# Variants of a minibinder against an ArsR family transcriptional regulator

The target, an ArsR family transcriptional regulator from Alphaproteobacteria: MTDDQLDLIFKALSDSTRRRIIDHLSKRPAQSLFEVCAASVAEDGIALSRQTVSQHLAVLEKAGLIEIEWKGRTKAHSLSVSEDDIAAASWLTKYKPKGTKT

The starting design, an 85-residue helical minibinder: SRARRLAAIERIMDDPEFYGEMFDFAERYIEEYRAEFERFPREAGVDVSPEELLAALEEARRTGRPPSRRVRIAFFLLVQTVFGQ

Here is the predicted structure of the unmutated complex.
């Protein structure tokens, strides 16, 4: 994993709205932009504009955290957690003090 | 609140760019929630069948014109059922 890829993953995860979107995508795969907007209102009580959600999804896509599939005329967004994403999530583990209990 | 969620979802449903995605949503979930959907529209005083909902949303997608109030209410109840579980 490159430093640039690590930076993209950390950027993607540093925003609470993007973390909520990731959680929604973990529950139901292949979500359209409409579904993400509707889920944000229904589950979080947060009304996000179409443009705002589209921008968040673009940041997630650039980080490799989602995959996009065209289903006819609609983009379907699915969570896609790679080995690089797992490595980024545990990046600090290599600095864990020795002898620390789990 | 429920009232704010309703108003926010109604604004989403009024965006013509979403009409195709609204159809796809209904098509994806209507069979899984058919019994609840058929009960909820009747309980809300809205008598819209699953077939009528899909046909109306397809027409909205094709024409760019908003579906009727009855259809929008029925669709909103489906959305609530899918996410309100």
């Amino acid at each position: 994993m490159t430093d640039d890829q690590l930076d993209l993953i950390f950027k993607a995860l540093s925003d609470s709205t993007r973390r909520r979107i990731i959680d929604h995508l973990s529950k139901r795969p292949a979500q359209s932009l409409f579904e993400v907007c509707a889920a944000s209102v229904a589950e979080d009580g947060i009304a996000l504009s179409r443009q705002t959600v589209s921008q968040h999804l673009a940041v997630l896509e650039k980080a490799g955290l989602i995959e996009i599939e065209w289903k006819g005329r609609t983009k379907a967004h699915s969570l896609s957690v790679s080995e690089d994403d797992i490595a980024a999530a545990s990046w600090l583990t290599k600095y864990k003090p020795k002898g620390t209990k789990t | 609140s429920r009232a704010r969620r309703l108003a926010a979802i109604e604004r989403i449903m009024d965006d013509p760019e979403f009409y195709g995605e609204m159809f796809d949503f209904a098509e994806r979930y209507i069979e899984e929630y058919r019994a609840e959907f058929e009960r909820f529209p009747r309980e809300a005083g809205v008598d819209v069948s699953p077939e009528e909902l899909l046909a109306a949303l397809e027409e909205a997608r094709r024409t760019g014109r908003p579906p009727s109030r009855r259809v929008r209410i029925a669709f909103f109840l489906l959305v609530q059922t899918v996410f309100g579980q």

The site centres on a target helix carrying F34, E35, C37, A38, V41 and A42, with the neighbouring loops, R50 and T74 around it. All structures and binding outcomes here are computational estimates, and none has been measured.

## E17->A

Binder E17, on helix 2, forms a salt bridge with target R50. Might E17->A make this a weaker binder?

Prediction: Not weaker, just about equivalent. A17 still rests against R50, and the charge pair appears dispensable. The design keeps E17.

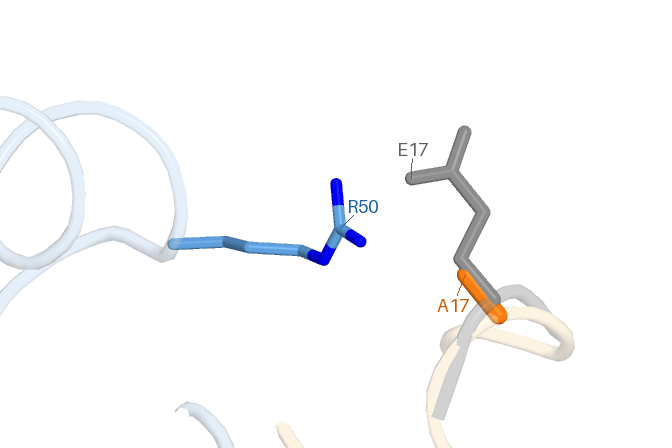
E17->A beside target R50, with the old side chain gray, the new one orange and target residues blue. These views use one predicted model apiece and draw its polar contacts as dashes; a bond that most other predictions lack is treated as absent in the text.

## R61->K

Binder R61, on helix 3, lies against target R73, another positive residue. True or false: R61->K weakens binding?

Prediction: False; modelled binding barely shifts, and R61 stays. K61 has no lasting target contact. Binder R5 gains hydrogen bonds to the target backbone while binder D24 loses its bond to target T74, changes that may offset each other.

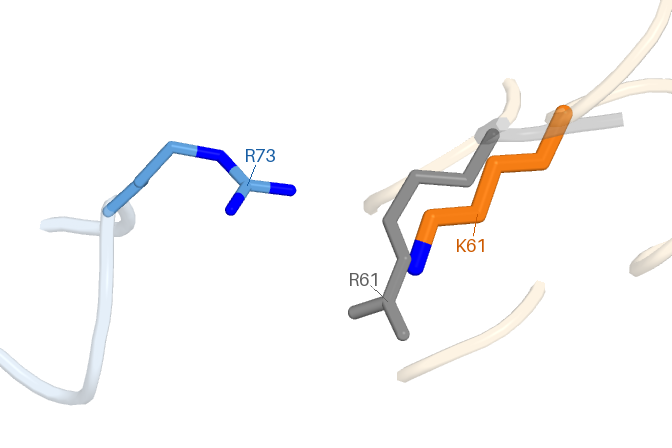
R61->K near target R73.

## Y29->W

Binder Y29, on helix 2, hydrogen-bonds to target E35. If Y29->W were the only difference from the best design so far, would binding remain the same?

Prediction: Yes, it is expected to stay about level, so Y29 remains. Tryptophan only grazes E35. Either the tyrosine's bond matters little, or new bonds from binder R5 and Q85 to the target backbone compensate.

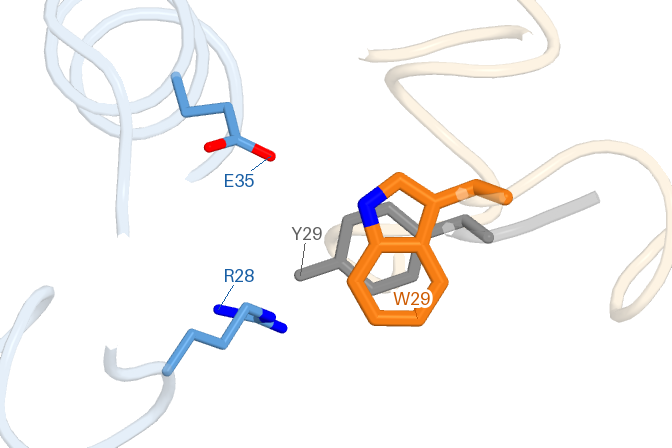
Y29->W with target R28 and E35.

## R5->I

Binder R5, on helix 1, leans on target V41. Could you tell me whether R5->I weakens binding?

Prediction: No, the two designs are computed to be about equal, and R5 stays. Isoleucine also meets V41, suggesting that its hydrocarbon can stand in for the nonpolar stem of arginine.

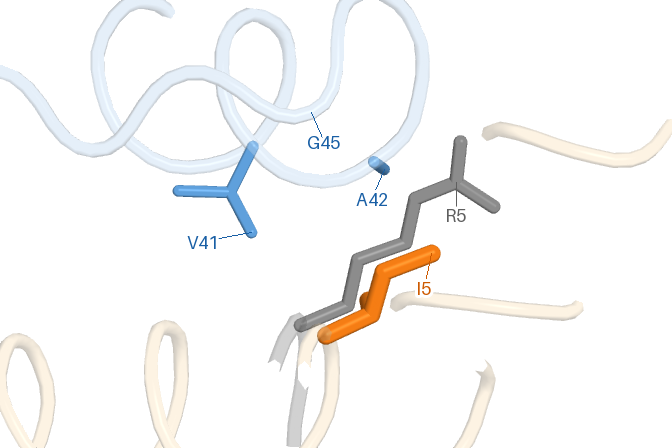
R5->I with target V41, A42 and G45.

## E21->F

Binder E21, on helix 2, sits against target S32, F34 and T74 and hydrogen-bonds to the backbone of F34. True or false: E21->F makes a weaker binder?

Prediction: True, predicted binding becomes far weaker, and E21 is kept. Phenylalanine touches the same residues but cannot make the hydrogen bond. Covering a polar backbone group without giving it a partner is probably costly.

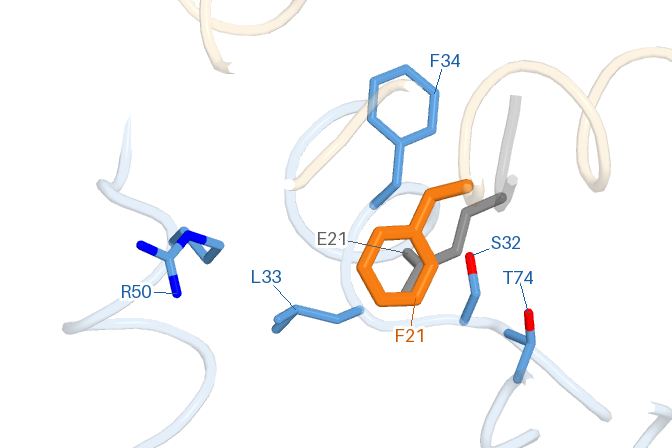
E21->F among target S32, L33, F34, R50 and T74.

## A8->L

Binder A8, on helix 1, touches target V41. With A8->L as the only difference, would binding remain the same?

Prediction: No, it is predicted to increase, and this variant becomes the best design so far. Leucine keeps the V41 contact and reaches G45 and A47 in the target's adjoining loop, probably burying surface that alanine is too short to cover. Binder R5 also gains a hydrogen bond to the V41 backbone and a contact with target A42.

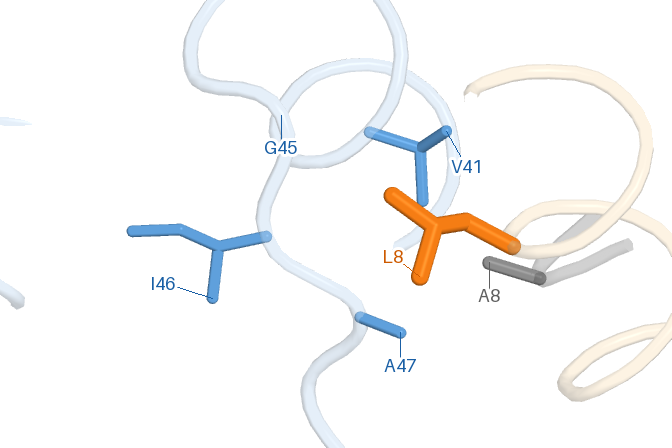
A8->L with target V41, G45, I46 and A47.

## P41->L

Binder P41, on helix 2, has no regular contact with the target. I wonder, does P41->L weaken binding?

Prediction: It does not; modelled binding is comparable, and P41 stays. Leucine is also out of the target's reach, which likely explains the indifference to such a different side chain.

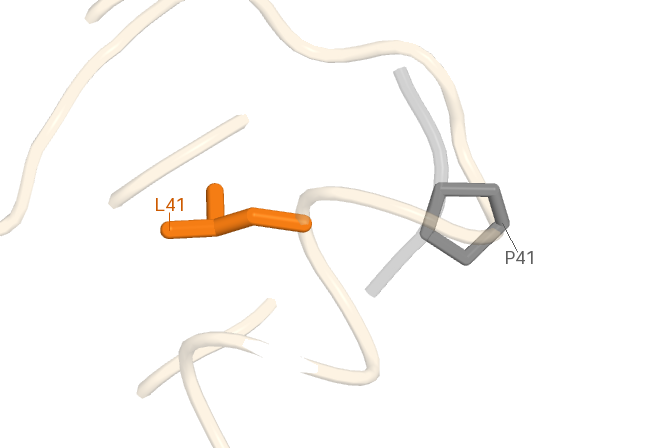
P41->L, with the old binder laid onto the new pose and no target residue near enough to draw.

## I9->L

Binder I9, on helix 1, nestles against target A38 and V41. True or false: I9->L gives a weaker binder?

Prediction: False, it gives a stronger predicted binder, and L9 joins L8 in the best design so far. Leucine touches the same target residues, so the contacts do not explain the gain. Branching farther from the backbone may suit the helix or the local fit better.

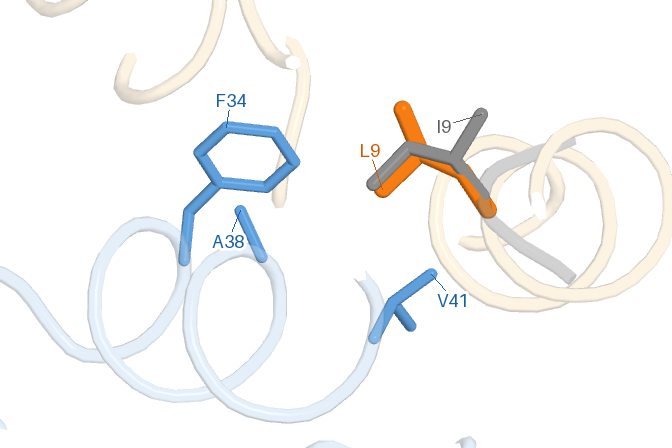
I9->L with target F34, A38 and V41.

## R11->M

Binder R11, on helix 1, only brushes target A47. Would binding remain the same with R11->M alone?

Prediction: Yes, computed binding holds about steady, and R11 is retained. Methionine makes no persistent target contact, so the arginine's light touch seems to contribute little.

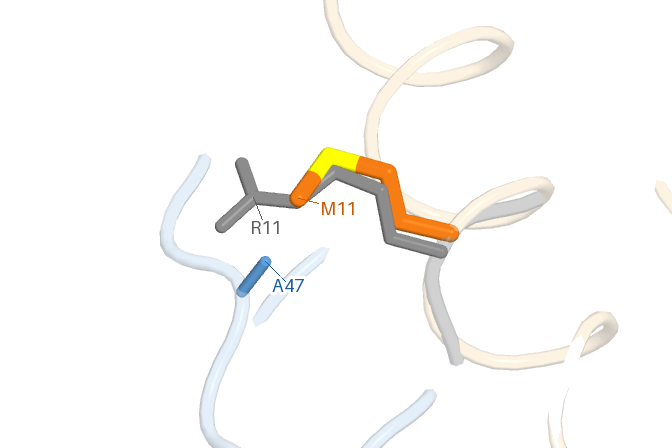
R11->M near target A47.

## Q85->M

Binder Q85, in the loop that ends the chain, rests on target A42. Might Q85->M weaken binding?

Prediction: Yes, the variant is predicted to bind more weakly, so Q85 stays. Methionine still meets A42, but binder R5 shifts toward target G45, losing its contacts with target V41 and A42, including a backbone hydrogen bond. That rearrangement may outweigh the packing gained elsewhere.

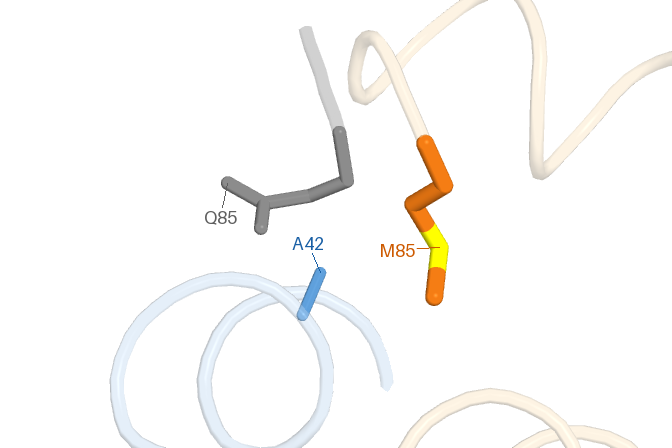
Q85->M beside target A42.

## R4->K

Binder R4, on helix 1, hydrogen-bonds to the backbone of target G45. True or false: R4->K weakens binding?

Prediction: False; predicted binding hardly moves, and R4 remains. Lysine keeps the charge but has no stable hold on the target. A bond at the rim, where water competes for the same groups, is probably worth little.

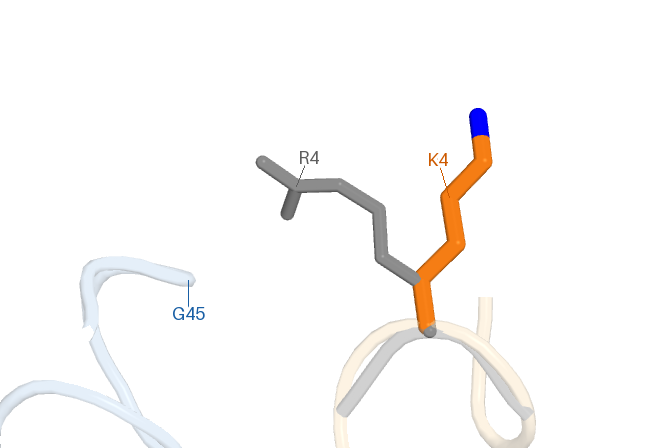
R4->K near target G45.

## M22->F

Binder M22, on helix 2, is one of the side chains surrounding target F34. If M22->F were the only change, would binding stay the same?

Prediction: No, it is expected to fall sharply, and M22 is kept. The new ring still touches F34, but binder R5 and L9 lose their packing against target V41, and binder E21 loses target S32. A rigid ring may fit poorly where flexible methionine adapts, displacing other parts of the interface.

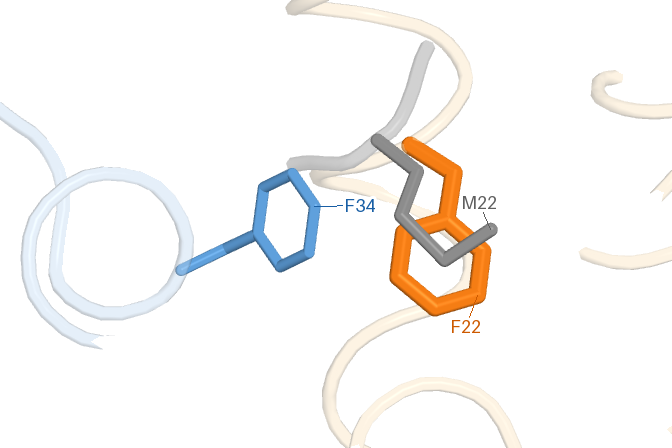
M22->F beside target F34.

## F18->H

Binder F18, on helix 2, contacts target L33, F34, C37 and R50. Can you tell me if F18->H makes a weaker binder?

Prediction: Not weaker; stronger, in fact, as modelled. H18 joins L8 and L9 in the best design so far. Histidine gives up L33 and C37 but stays against F34 and R50, and adds a hydrogen bond to R50. A polar ring plausibly suits this border between an aromatic residue and a charged one.

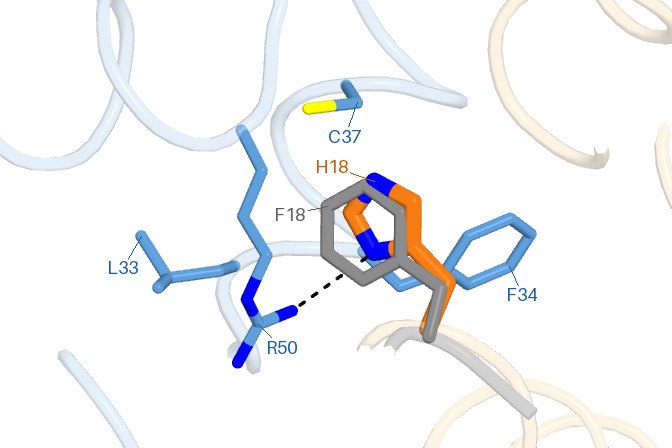
F18->H with target L33, F34, C37 and R50.

## E21->M

Binder E21 now has a salt bridge to target R50, alongside its contacts with target S32, F34 and T74 and its bond to the F34 backbone. True or false: E21->M weakens binding?

Prediction: True, computed binding drops steeply, so E21 stays. Methionine keeps the packing and adds target L33, but loses both polar interactions, and binder H18 loses its bond to R50. As with phenylalanine, nonpolar contact seems unable to replace the carboxylate.

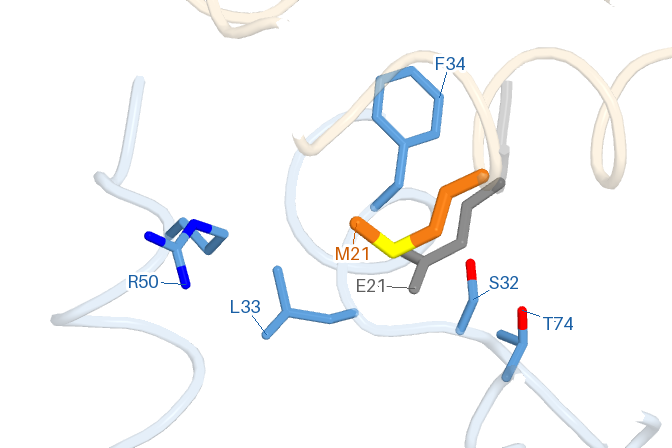
E21->M among target S32, L33, F34, R50 and T74.

## E21->D

Binder E21 links the backbone of target F34 with target R50, and also touches target S32 and T74. With only E21->D changed, would binding remain the same?

Prediction: Yes, it is predicted to be much the same, and E21 is retained. The shorter aspartate loses T74 but preserves the backbone hydrogen bond and the salt bridge. Set beside phenylalanine and methionine, this suggests that the acidic group matters more than side-chain length.

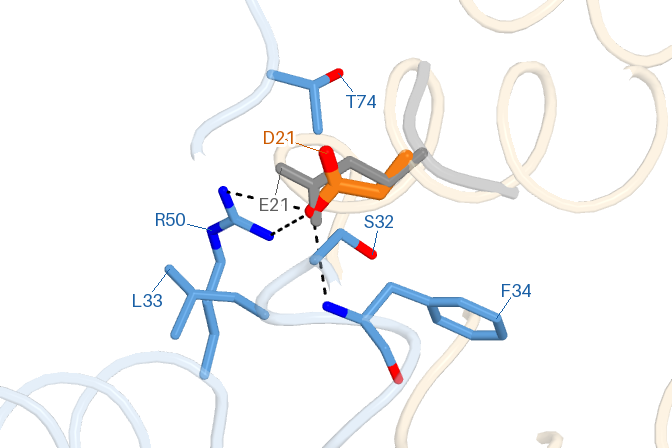
E21->D among target S32, L33, F34, R50 and T74.

## R11->V

Binder R11 makes only glancing contact with target A47. I wonder whether R11->V would weaken binding?

Prediction: No, expected binding is roughly equivalent, and R11 stays. Valine makes no sustained target contact, and binder Q85 slips off target A42 at no evident cost. As with methionine, position 11 appears peripheral.

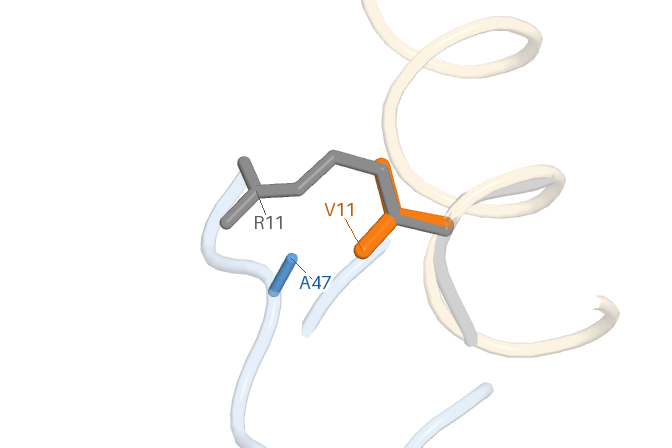
R11->V near target A47.

## Y33->F

Binder Y33, on helix 2, has no consistent partner on the target. True or false: Y33->F makes a weaker binder?

Prediction: False; modelled binding scarcely changes, and Y33 remains. Phenylalanine does not engage the target either, so the hydroxyl seems unnecessary for the interface.

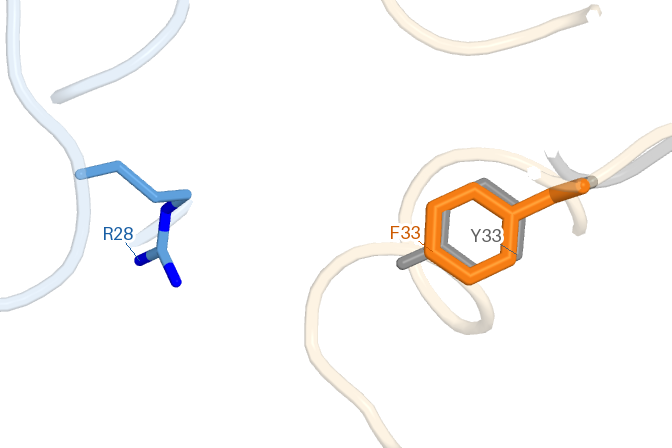
Y33->F with target R28.

## V46->I

Binder V46 lies in a loop away from the target. If V46->I were the only difference, would binding remain the same?

Prediction: Yes, it is computed to be about the same, and V46 stays. Isoleucine also sits apart from the target, so its extra carbon presumably adds nothing to the interface.

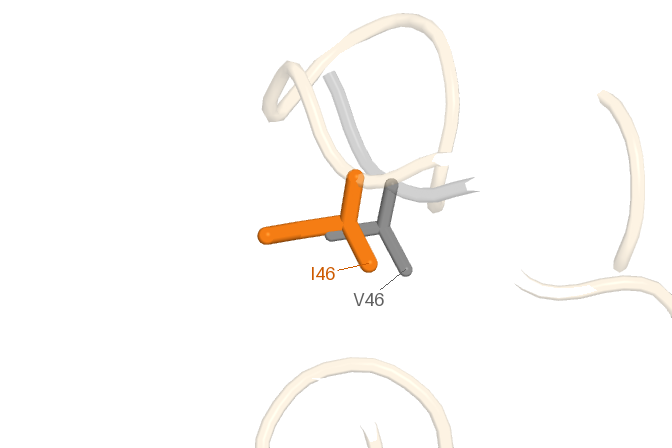
V46->I, with no target residue close enough to draw.

## H18->Q

Binder H18 lies against target F34 and R50 and hydrogen-bonds to R50. Might H18->Q make this a weaker binder?

Prediction: Yes, a far weaker one by prediction, so H18 is kept. Glutamine makes the same contacts, including the hydrogen bond, so these do not explain the drop. Elsewhere, binder R5 loses its bond to target V41, and binder I12 and E17 lose their packing against target A47 and R50, respectively. Histidine may outdo both phenylalanine and glutamine because it combines a flat ring with hydrogen bonding.

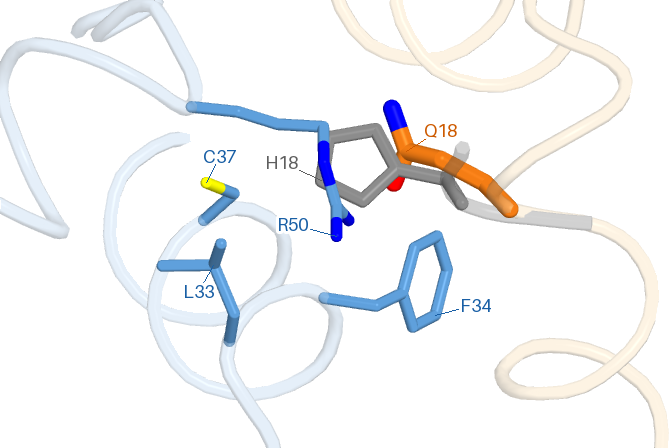
H18->Q with target L33, F34, C37 and R50.

## The resulting design

The best design overall carries A8->L, I9->L and F18->H, and is predicted to bind far better than the start, with a confidently modelled interface.

Its sequence: SRARRLALLERIMDDPEHYGEMFDFAERYIEEYRAEFERFPREAGVDVSPEELLAALEEARRTGRPPSRRVRIAFFLLVQTVFGQ

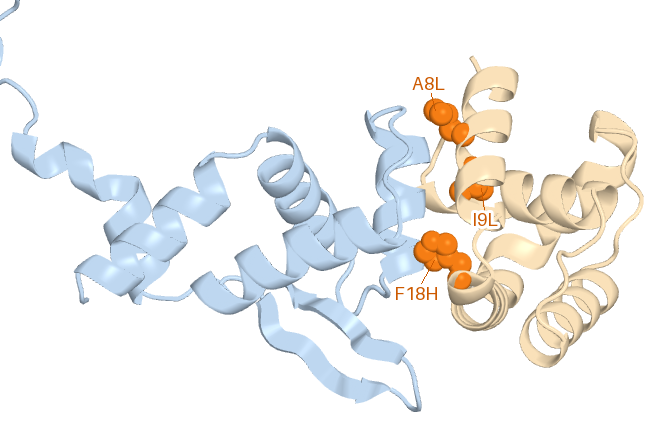
The whole final complex, with the target pale blue, the binder pale orange and the side chains from A8->L, I9->L and F18->H as orange spheres.

## What does this target want from a binder?

The predictions favor nonpolar cover along the target helix. Binder I12, M22, F25 and F75 surround target F34, while binder F83 lies over target A38, A39 and A42, though of these only position 22 is varied here. Near target V41, leucine is preferred to alanine at binder position 8 and to isoleucine at position 9.

Beside that patch, they favor specific polar groups: glutamate or aspartate at binder position 21 to engage the target's F34 backbone and R50, and histidine at position 18 to meet both residues. Binder R28 and Y29 pair with target E35, although tryptophan is tolerated at 29.

The replacements to avoid, by these predictions, are hydrophobic residues at binder position 21, phenylalanine at 22, glutamine at 18 and, less severely, methionine at 85. Those tried at binder positions 4, 5, 11, 17, 33, 41, 46 and 61, at the rim or away from the target, leave predicted binding about the same.